Editing an antibody against a DUF3874 protein

The starting design is an antibody Fv, a paired VH and VL, with no settled position on its target, a DUF3874 domain-containing protein from Parabacteroides merdae. Every complex here is modeled and every binding outcome predicted, not measured.

Target: MVANNRQFQQIPPEEQLFLQYFRLPKKNEVGEFLLSIEILGRIKQKQRDFSYTKTVISNFGRLLKRNGIPSKRSNRGTIYQVVELSKS

Starting design: VH: EVQLVESGGGLVQPGGSLRLSCAASGFSFKYDPIHWVRQAPGKGLEWVAYILTFVNDTSYADSVKGRFTISADTSKNTAYLQMNSLRAEDTAVYYCARETSYYDDDNDDPVDGNMDYWGQGTLVTVSS VL: DIQMTQSPSSLSASVGDRVTITCRASQSVDKFVAWYQQKPGKAPKLLIYSASTLQSGVPSRFSGSRSGTDFTLTISSLQPEDFATYYCQQDDDYPYTFGQGTKVEIK

Predicted starting complex, target first:
């Protein structure tokens, strides 16, 4: 029986989806500055069965911050510096 | 100053169609969801639909799915509610409302959103 | 869909009374509950959002609180202009849903 295997826990769904469609900018790469909801919205456009709530948006933003994704303030809140992965 | 003005209400027979408009000024539709909320005479509030244009996201109450379509024309800063196959129970005042959202992830409450501006409503009456 | 069960459906109170209205969500909505005041013939007016945050311009006698899935609107000292119908709403997940309303009447 598997008991308390925190090191083997699955990555949270939102983080897994982020890594599937986005990455950090390389040094001196501009990328895009996006709100957490903009990132999740783009993920939803590419994965039709994905949905999010305000709770999910909140947890996702905190996840990005804790993982050191570069961020800054905007007039609509925290925007994260990311690069969307090309599908082509 | 933020304003929302509904129009297009009126009297229609059951099975008929109407298109409501929600003209906005003082803000852009791009990042703020626009909602339709209705209130039957003497009754409570019922959420109907929303649109968030920057991600082409929409949703509908079960009572209107398949009959109502929300859309927006960002060049006109106007949202629309196309209402088809109208029924007597669709009789209501229809409000549009803006949801303002703010996403500050350094805050204890990182998502901050509210439906802070409402239009005055437009009456739809479905009657023989 | 998330149901918002609001109580009471109506109450009678006097100016100066403390009034408490409650809502229960059928599942977790985190803090994402708003409270509205509506007077006859008018659009709803936002009072409280995110369970406890007072909207700008709303008097401090209005407050909101949360305990799990239970949410409360309190008017600490009822004023003549507070006789209205009050609605809670969850705004965590679509479809957004409202409570049935509470009519606050003069005793």
């Amino acid at each position: 029986m598997v008991a308390n295997n925190r090191q083997f826990q699955q990555i949270p769904p939102e983080e897994q989806l982020f890594l599937q469609y986005f990455r950090l900018p390389k040094k001196n790469e501009v990328g895009e500055f996006l709100l957490s909801i903009e990132i999740l919205g783009r993920i939803k456009q590419k994965q039709r069965d994905f949905s999010y709530t305000k709770t999910v948006i909140s947890n996702f933003g905190r996840l990005l911050k804790r993982n050191g994704i570069p961020s800054k303030r905007s007039n609509r809140g925290t925007i994260y510096q990311v690069v969307e992965l090309s599908k082509s | 100053e933020v304003q929302l003005v509904e129009s297009g209400g009126g009297l229609v027979q059951p099975g008929g169609s109407l298109r409501l408009s929600c003209a906005a000024s003082g803000f852009s539709f791009k990042y703020d969801p626009i909602h339709w909320v209705r209130q039957a005479p003497g009754k409570g509030l019922e959420w109907v639909a929303y649109i968030l244009t920057f991600v082409n996201d929409t949703s509908y109450a079960d009572s209107v799915k398949g009959r109502f379509t929300i859309s927006a024309d960002t060049s006109k800063n106007t949202a629309y509610l196309q209402m088809n196959s109208l029924r007597a129970e669709d009789t209501a005042v229809y409000y549009c409302a803006r949801e303002t959202s703010y996403y500050d992830d350094d805050n204890d409450d990182p998502v901050d959103g509210n439906m802070d501006y409402w239009g005055q409503g437009t009456l739809v009456t479905v009657s023989s | 869909d998330i149901q918002m069960t609001q109580s009471p459906s109506s109450l009678s109170a006097s100016v100066g009374d403390r009034v408490t209205i409650t809502c229960r969500a059928s599942q977790s909505v985190d803090k994402f509950v708003a409270w509205y005041q509506q007077k006859p013939g008018k659009a709803p007016k936002l009072l409280i959002y995110s369970a406890s945050t007072l909207q700008s311009g709303v008097p401090s006698r209005f407050s909101g609180s949360r305990s799990g899935t239970d949410f409360t609107l309190t008017i600490s000292s009822l004023q003549p202009e507070d006789f209205a119908t009050y609605y809670c709403q969850q705004d965590d997940d679509y479809p957004y849903t409202f409570g049935q309303g509470t009519k606050v009447e003069i005793k």

Numbering runs sequentially along each chain. Binder residues are marked VH or VL.

1. Problem: How does VH Tyr31Ile/Tyr102Trp, in CDR-H1 and CDR-H3, compare with the start? Solution: It ranks worse, so the start remains the running best. One aromatic ring becomes a branched aliphatic chain and another grows larger. Neither design docks reliably, so contacts cannot explain the loss.

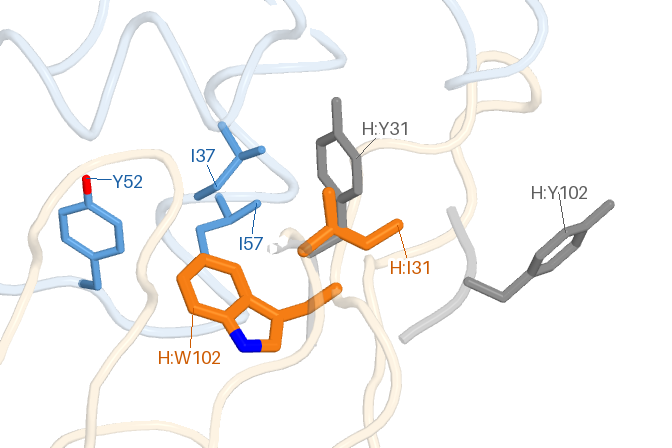
VH Tyr31Ile/Tyr102Trp near target Ile37, Tyr52 and Ile57, with the old binder laid onto the new pose, old side chains gray, new ones orange and target residues blue. Here and below, any dashes link polar atoms that lie close in one sampled model; only those that persist from model to model count as bonds in the text.

2. Problem: What does VH Lys30Tyr/Tyr103Phe/Pro110Gly/Val111Leu do in the same loops? Solution: It ranks about level and is set aside. CDR-H1 loses a positive charge, while CDR-H3 sheds a hydroxyl and a rigid proline and lengthens a hydrophobic side chain. The placement stays uncertain.

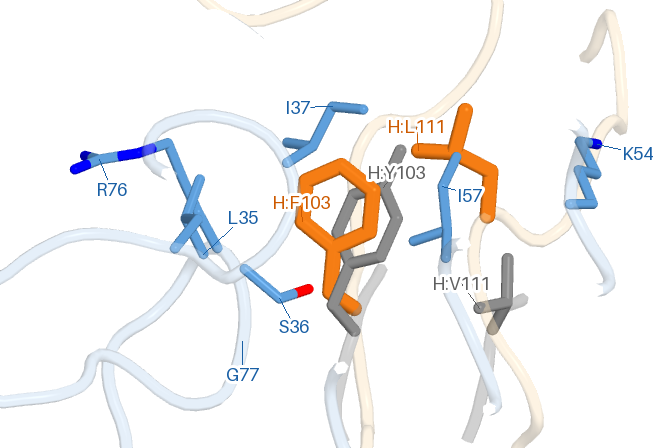
VH Tyr103Phe/Val111Leu near target Leu35, Ile37, Lys54 and Ile57.

3. Problem: What comes of VH Ser101Asn/Gly113Arg in CDR-H3? Solution: The predicted effect is neutral, and the start stays. VH Arg113 lies against target Lys54 and hydrogen-bonds to it through its own backbone, while VH Asn101 finds no lasting partner. Bringing like charges together may offset any benefit.

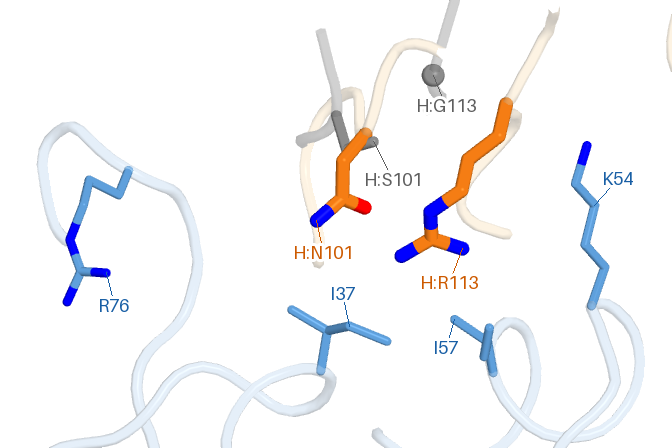
VH Ser101Asn/Gly113Arg with target Ile37, Lys54, Ile57 and Arg76.

4. Problem: How does VH Phe54His/Asn56Leu in CDR-H2 fare with VL Phe32Ser in CDR-L1? Solution: The candidate scores below the running best and is dropped. Both phenylalanines turn more polar and the asparagine turns hydrophobic, but without a dependable pose the cause is unclear.

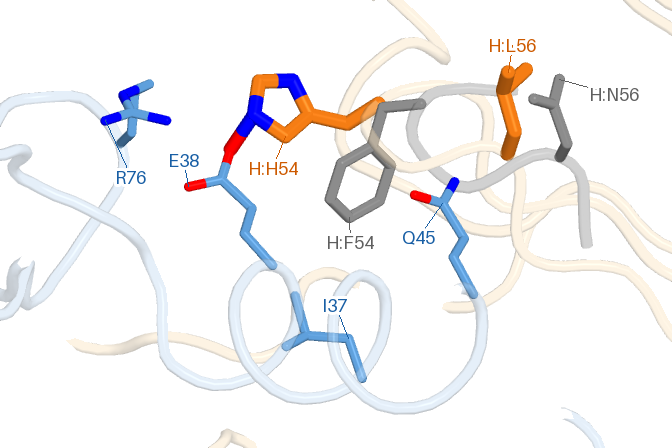
VH Phe54His/Asn56Leu with target Ile37, Glu38, Gln45 and Arg76.

5. Problem: What happens with VH Thr100Tyr/Gly113Ser in CDR-H3? Solution: A large predicted gain makes this the running best. The binder now has a defined pose, with VH Tyr100 against target Arg76 and VH Ser113 hydrogen-bonded to target Lys54. An aromatic ring suits arginine's flat face, and a small hydroxyl can meet lysine without repulsion. Either edit, or both, could be responsible.

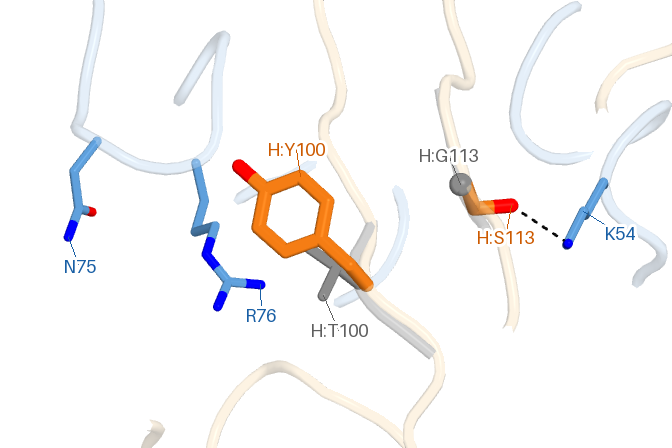
VH Thr100Tyr/Gly113Ser with target Lys54, Asn75 and Arg76.

6. Problem: What follows from VH Asp32Gly/Tyr102Ile/Asp105Glu with VL Asp93Asn in CDR-L3? Solution: The candidate ranks far worse and is discarded. Previously, VH Asp32 formed a salt bridge with target Arg76, VH Tyr102 covered the target's Asn75–Gly77 loop, VH Asp105 hydrogen-bonded to target Thr78 and Tyr80, and VL Asp93 touched target Thr53. The pose now becomes uncertain, plausibly because several supports change together.

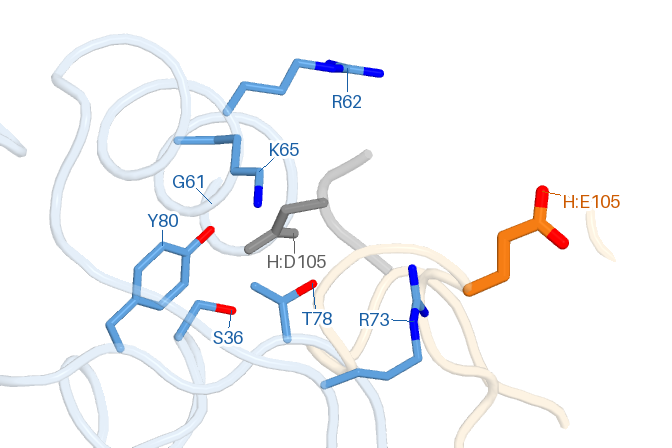
VH Asp105Glu, laid onto the earlier pose, near target Gly61, Arg73, Thr78 and Tyr80.

7. Problem: Where does VH Tyr31Pro with VL Phe32Ile/Asp91Thr/Tyr96Lys land? Solution: The predicted loss is large, and the running best stands. VH Tyr31 had rested on target Leu35 and Arg76. Target Lys54 had packing from VL Phe32, a salt bridge from VL Asp91 and a glancing touch from VL Tyr96. Removing an acid and adding a lysine there may help explain why no clear pose survives.

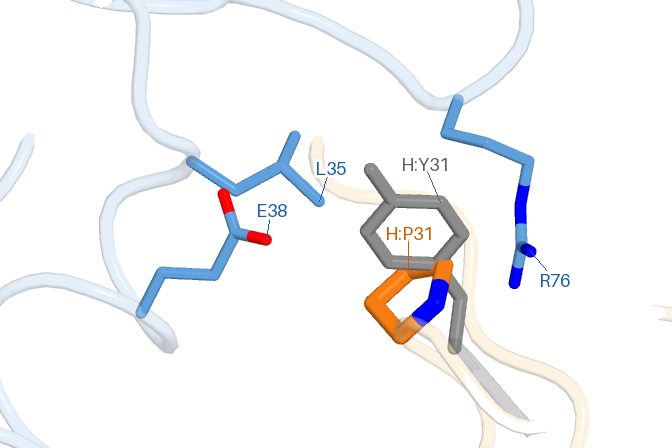
VH Tyr31Pro with target Leu35, Glu38 and Arg76.

8. Problem: What does VH Phe54Leu do alone in CDR-H2? Solution: It outperforms the running best in silico and is carried forward. Both side chains sit against target Glu38. The smaller leucine may fit more comfortably, though the unchanged contact leaves the reason open.

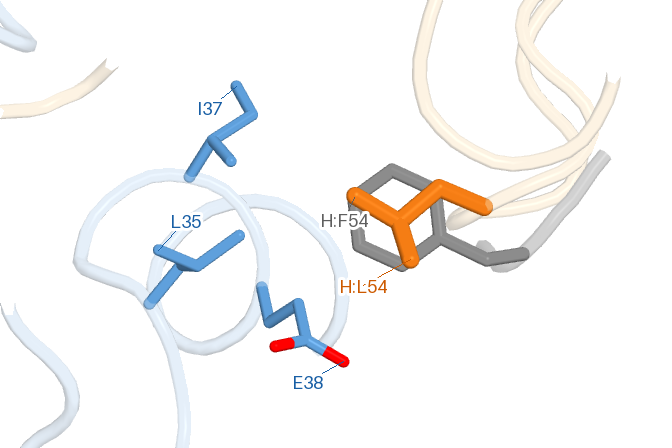
VH Phe54Leu beside target Leu35, Ile37 and Glu38.

9. Problem: How does VH Tyr31Trp/Glu99His/Asp109Glu/Pro110Ala compare? Solution: It scores far below the running best and is not kept. The binder loses its defined placement, in which VH Glu99 paired with target Lys54, VH Tyr31 met target Leu35 and Arg76, VH Pro110 met target Ser58 and Arg62, and VH Asp109 grazed that arginine. The lost salt bridge is a reasonable suspect, but it is not tested alone.

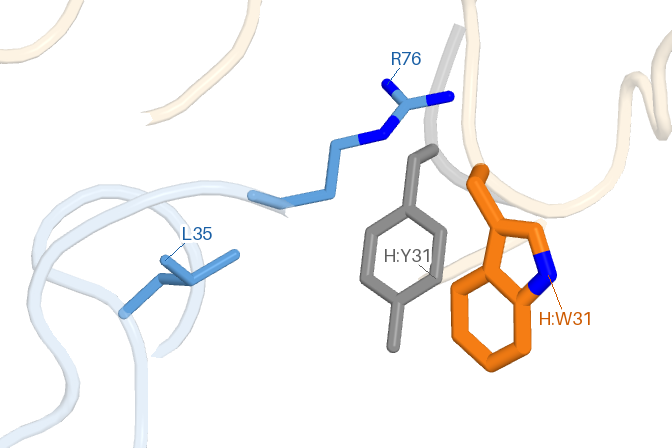
VH Tyr31Trp, laid onto the earlier pose, with target Leu35 and Arg76.

10. Problem: What is the effect of VH Ser101Leu by itself? Solution: The predicted effect is negative, so serine stays. Its backbone hydrogen-bonded to target Arg76, whereas leucine only brushes target Lys54 and Arg76. VH Tyr102 also slips off target Asn75. New contacts from VH Ser113 and VL Tyr96 to target Lys54 apparently do not compensate.

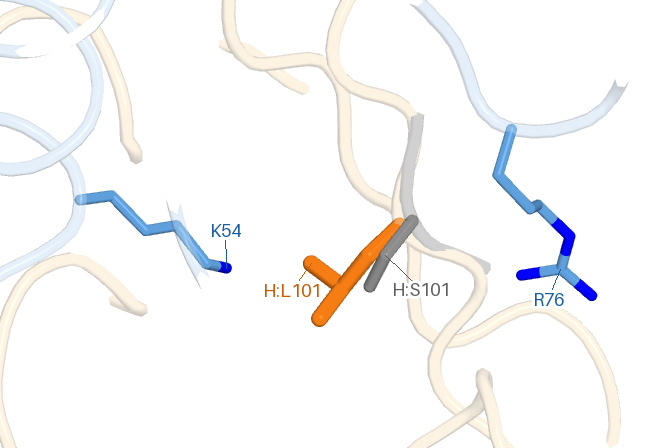
VH Ser101Leu with target Lys54 and Arg76.

11. Problem: What about VH Val55Leu/Tyr103Gln/Pro110Gln, spanning CDR-H2 and CDR-H3? Solution: It underperforms in silico and is dropped. VH Gln103 keeps the backbone pairing with target Arg76 and Thr78 and still engages target Ile57, but loses the ring's packing against target Leu35 and Ile37, a likely cost on this hydrophobic patch. VH Leu55 reaches target Ile37 but gives up a hydrogen bond to target Gln45. VH Gln110 leaves target Ser58, and VH Asp108 loses its bond to target Arg62.

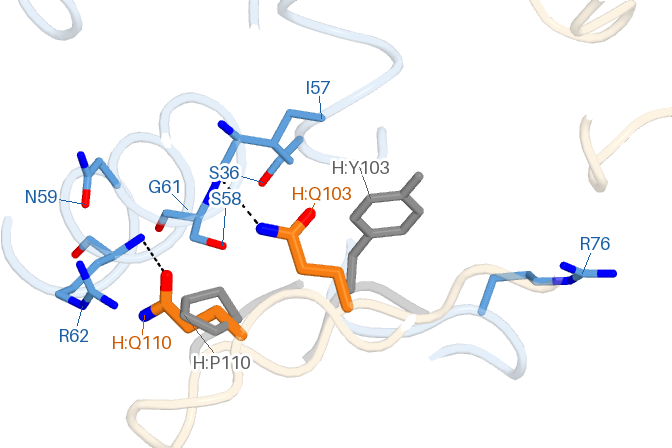
VH Tyr103Gln/Pro110Gln near target Ile57, Ser58, Arg62 and Arg76.

12. Problem: How does VH Asp104Ala/Asp105Glu/Asp109Glu/Pro110Ile fare in CDR-H3? Solution: It ranks worse, leaving the running best unchanged. VH Glu105 and Glu109 form salt bridges with target Arg73 and Arg62 respectively, and VH Ile110 reaches target Lys54 and Ile57. However, VH position 104 loses its bridge to target Arg73, VH Glu105 leaves target Thr78 and Tyr80, and VH Asp106 loses its bridges to target Lys65 and Arg73. The new charge pairs seem a poor trade for the old network.

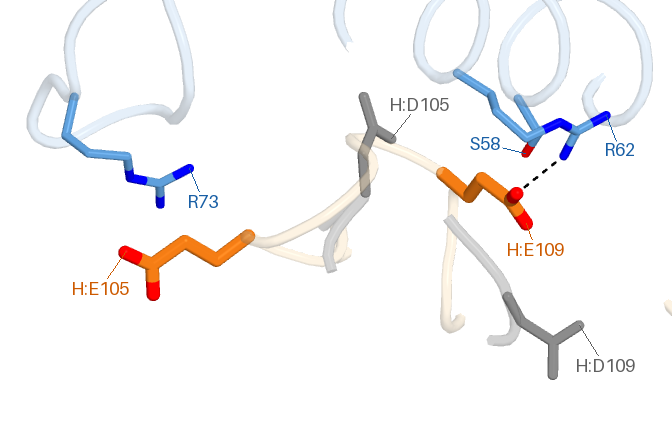
VH Asp105Glu/Asp109Glu near target Ser58, Arg62 and Arg73, with the old binder laid onto the new pose.

13. Problem: What results from VH Ser101Leu/Tyr103Phe/Pro110Gly/Val111Leu? Solution: It scores above the running best and replaces it. VH Phe103 preserves tyrosine's packing and backbone pairing, suggesting the hydroxyl is dispensable. VH Leu111 adds a backbone hydrogen bond to target Ser58, while VH Gly110 only skims the surface. VL Tyr96 bonds to target Lys54, and VH Tyr102 leaves target Asn75. VH Leu101, unfavorable alone, now keeps the backbone bond to target Arg76, perhaps because glycine lets the loop adjust. The other three edits appeared in the neutral candidate 2, so context seems to matter.

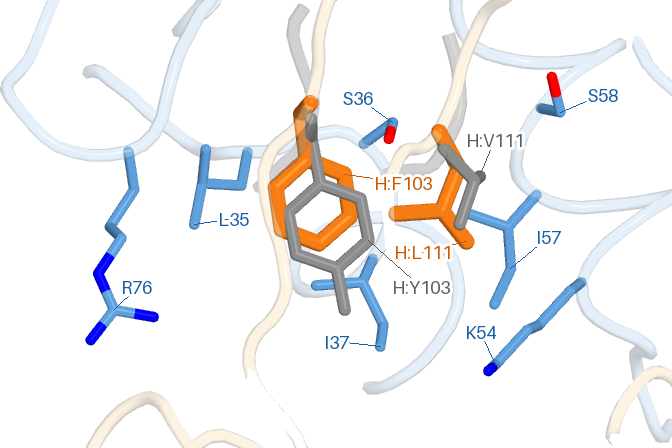
VH Tyr103Phe/Val111Leu near target Leu35, Ile37, Ile57 and Ser58.

14. Problem: What does VH Leu52Tyr do in CDR-H2? Solution: The ranking is essentially unchanged, and leucine stays. Either residue makes only faint contact with target Ile37. VH Val55 trades target Gly41 for Ile37, and VH Tyr31 loses its packing against target Arg76, with no evident net benefit.

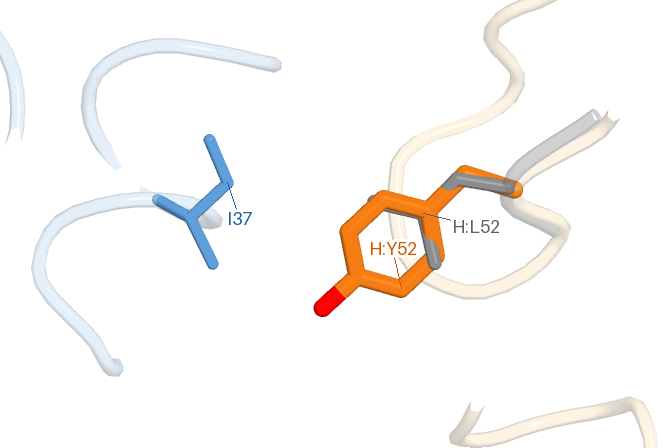
VH Leu52Tyr beside target Ile37.

15. Problem: How does VH Asn107Ser/Asp112Leu in CDR-H3 fare with VL Tyr94Phe in CDR-L3? Solution: It brings a predicted gain and is kept. VH position 107 still just grazes target Arg62, and the other edited positions have no stable target contact before or after. VH Asp106 gains packing against target Lys65, so the effect may be indirect, but the edited residues' contacts do not explain it.

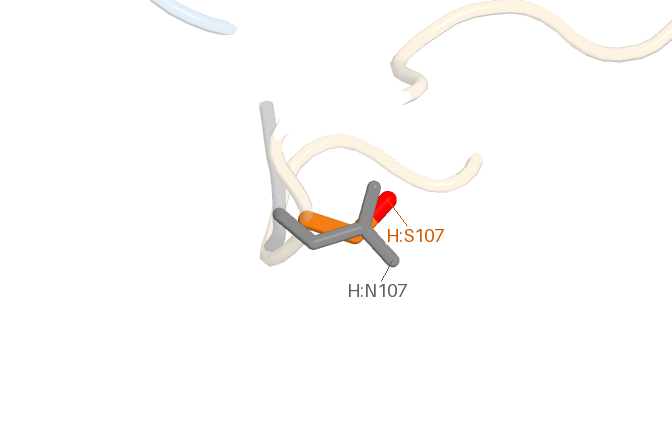
VH Asn107Ser, with no target residue close enough to draw.

Candidate 15 is the overall best, ranking far better than the start with a confidently predicted interface. It carries VH Phe54Leu/Thr100Tyr/Ser101Leu/Tyr103Phe/Asn107Ser/Pro110Gly/Val111Leu/Asp112Leu/Gly113Ser and VL Tyr94Phe.

Final design: VH: EVQLVESGGGLVQPGGSLRLSCAASGFSFKYDPIHWVRQAPGKGLEWVAYILTLVNDTSYADSVKGRFTISADTSKNTAYLQMNSLRAEDTAVYYCAREYLYFDDDSDDGLLSNMDYWGQGTLVTVSS VL: DIQMTQSPSSLSASVGDRVTITCRASQSVDKFVAWYQQKPGKAPKLLIYSASTLQSGVPSRFSGSRSGTDFTLTISSLQPEDFATYYCQQDDDFPYTFGQGTKVEIK

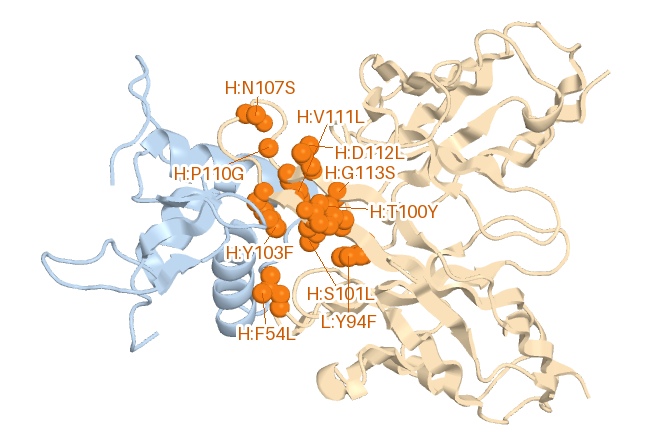
The final complex, with the target pale blue, the binder pale orange and side chains that differ from the start as orange spheres.

The predictions favor a binder that meets this target's basic residues with acids, hydroxyls and aromatic rings. Target Lys54 is surrounded by VH Glu99 and Ser113 and VL Phe32, Asp91, Asp92 and Tyr96. Target Arg76 takes a salt bridge from VH Asp32 and packing from VH Tyr31, Tyr100 and Tyr102. Short acids fit at VH 105, facing target Tyr80, and VH 106, facing target Lys65 and Arg73, while VH Asp57 pairs with target Lys44.

They also favor hydrophobic packing: an aromatic ring at VH 103 over target Leu35, Ile37 and Ile57, leucine at VH 111 against target Ile57, and leucine rather than phenylalanine at VH 54.

The changes to avoid, though all were tested in groups, are removing acids around target Lys54 and Arg76, replacing VH Tyr31 or Tyr102, putting glutamine at VH 103 and lengthening VH Asp105. Leucine at VH 101 is disfavored alone, and features in a predicted gain only alongside the other CDR-H3 edits.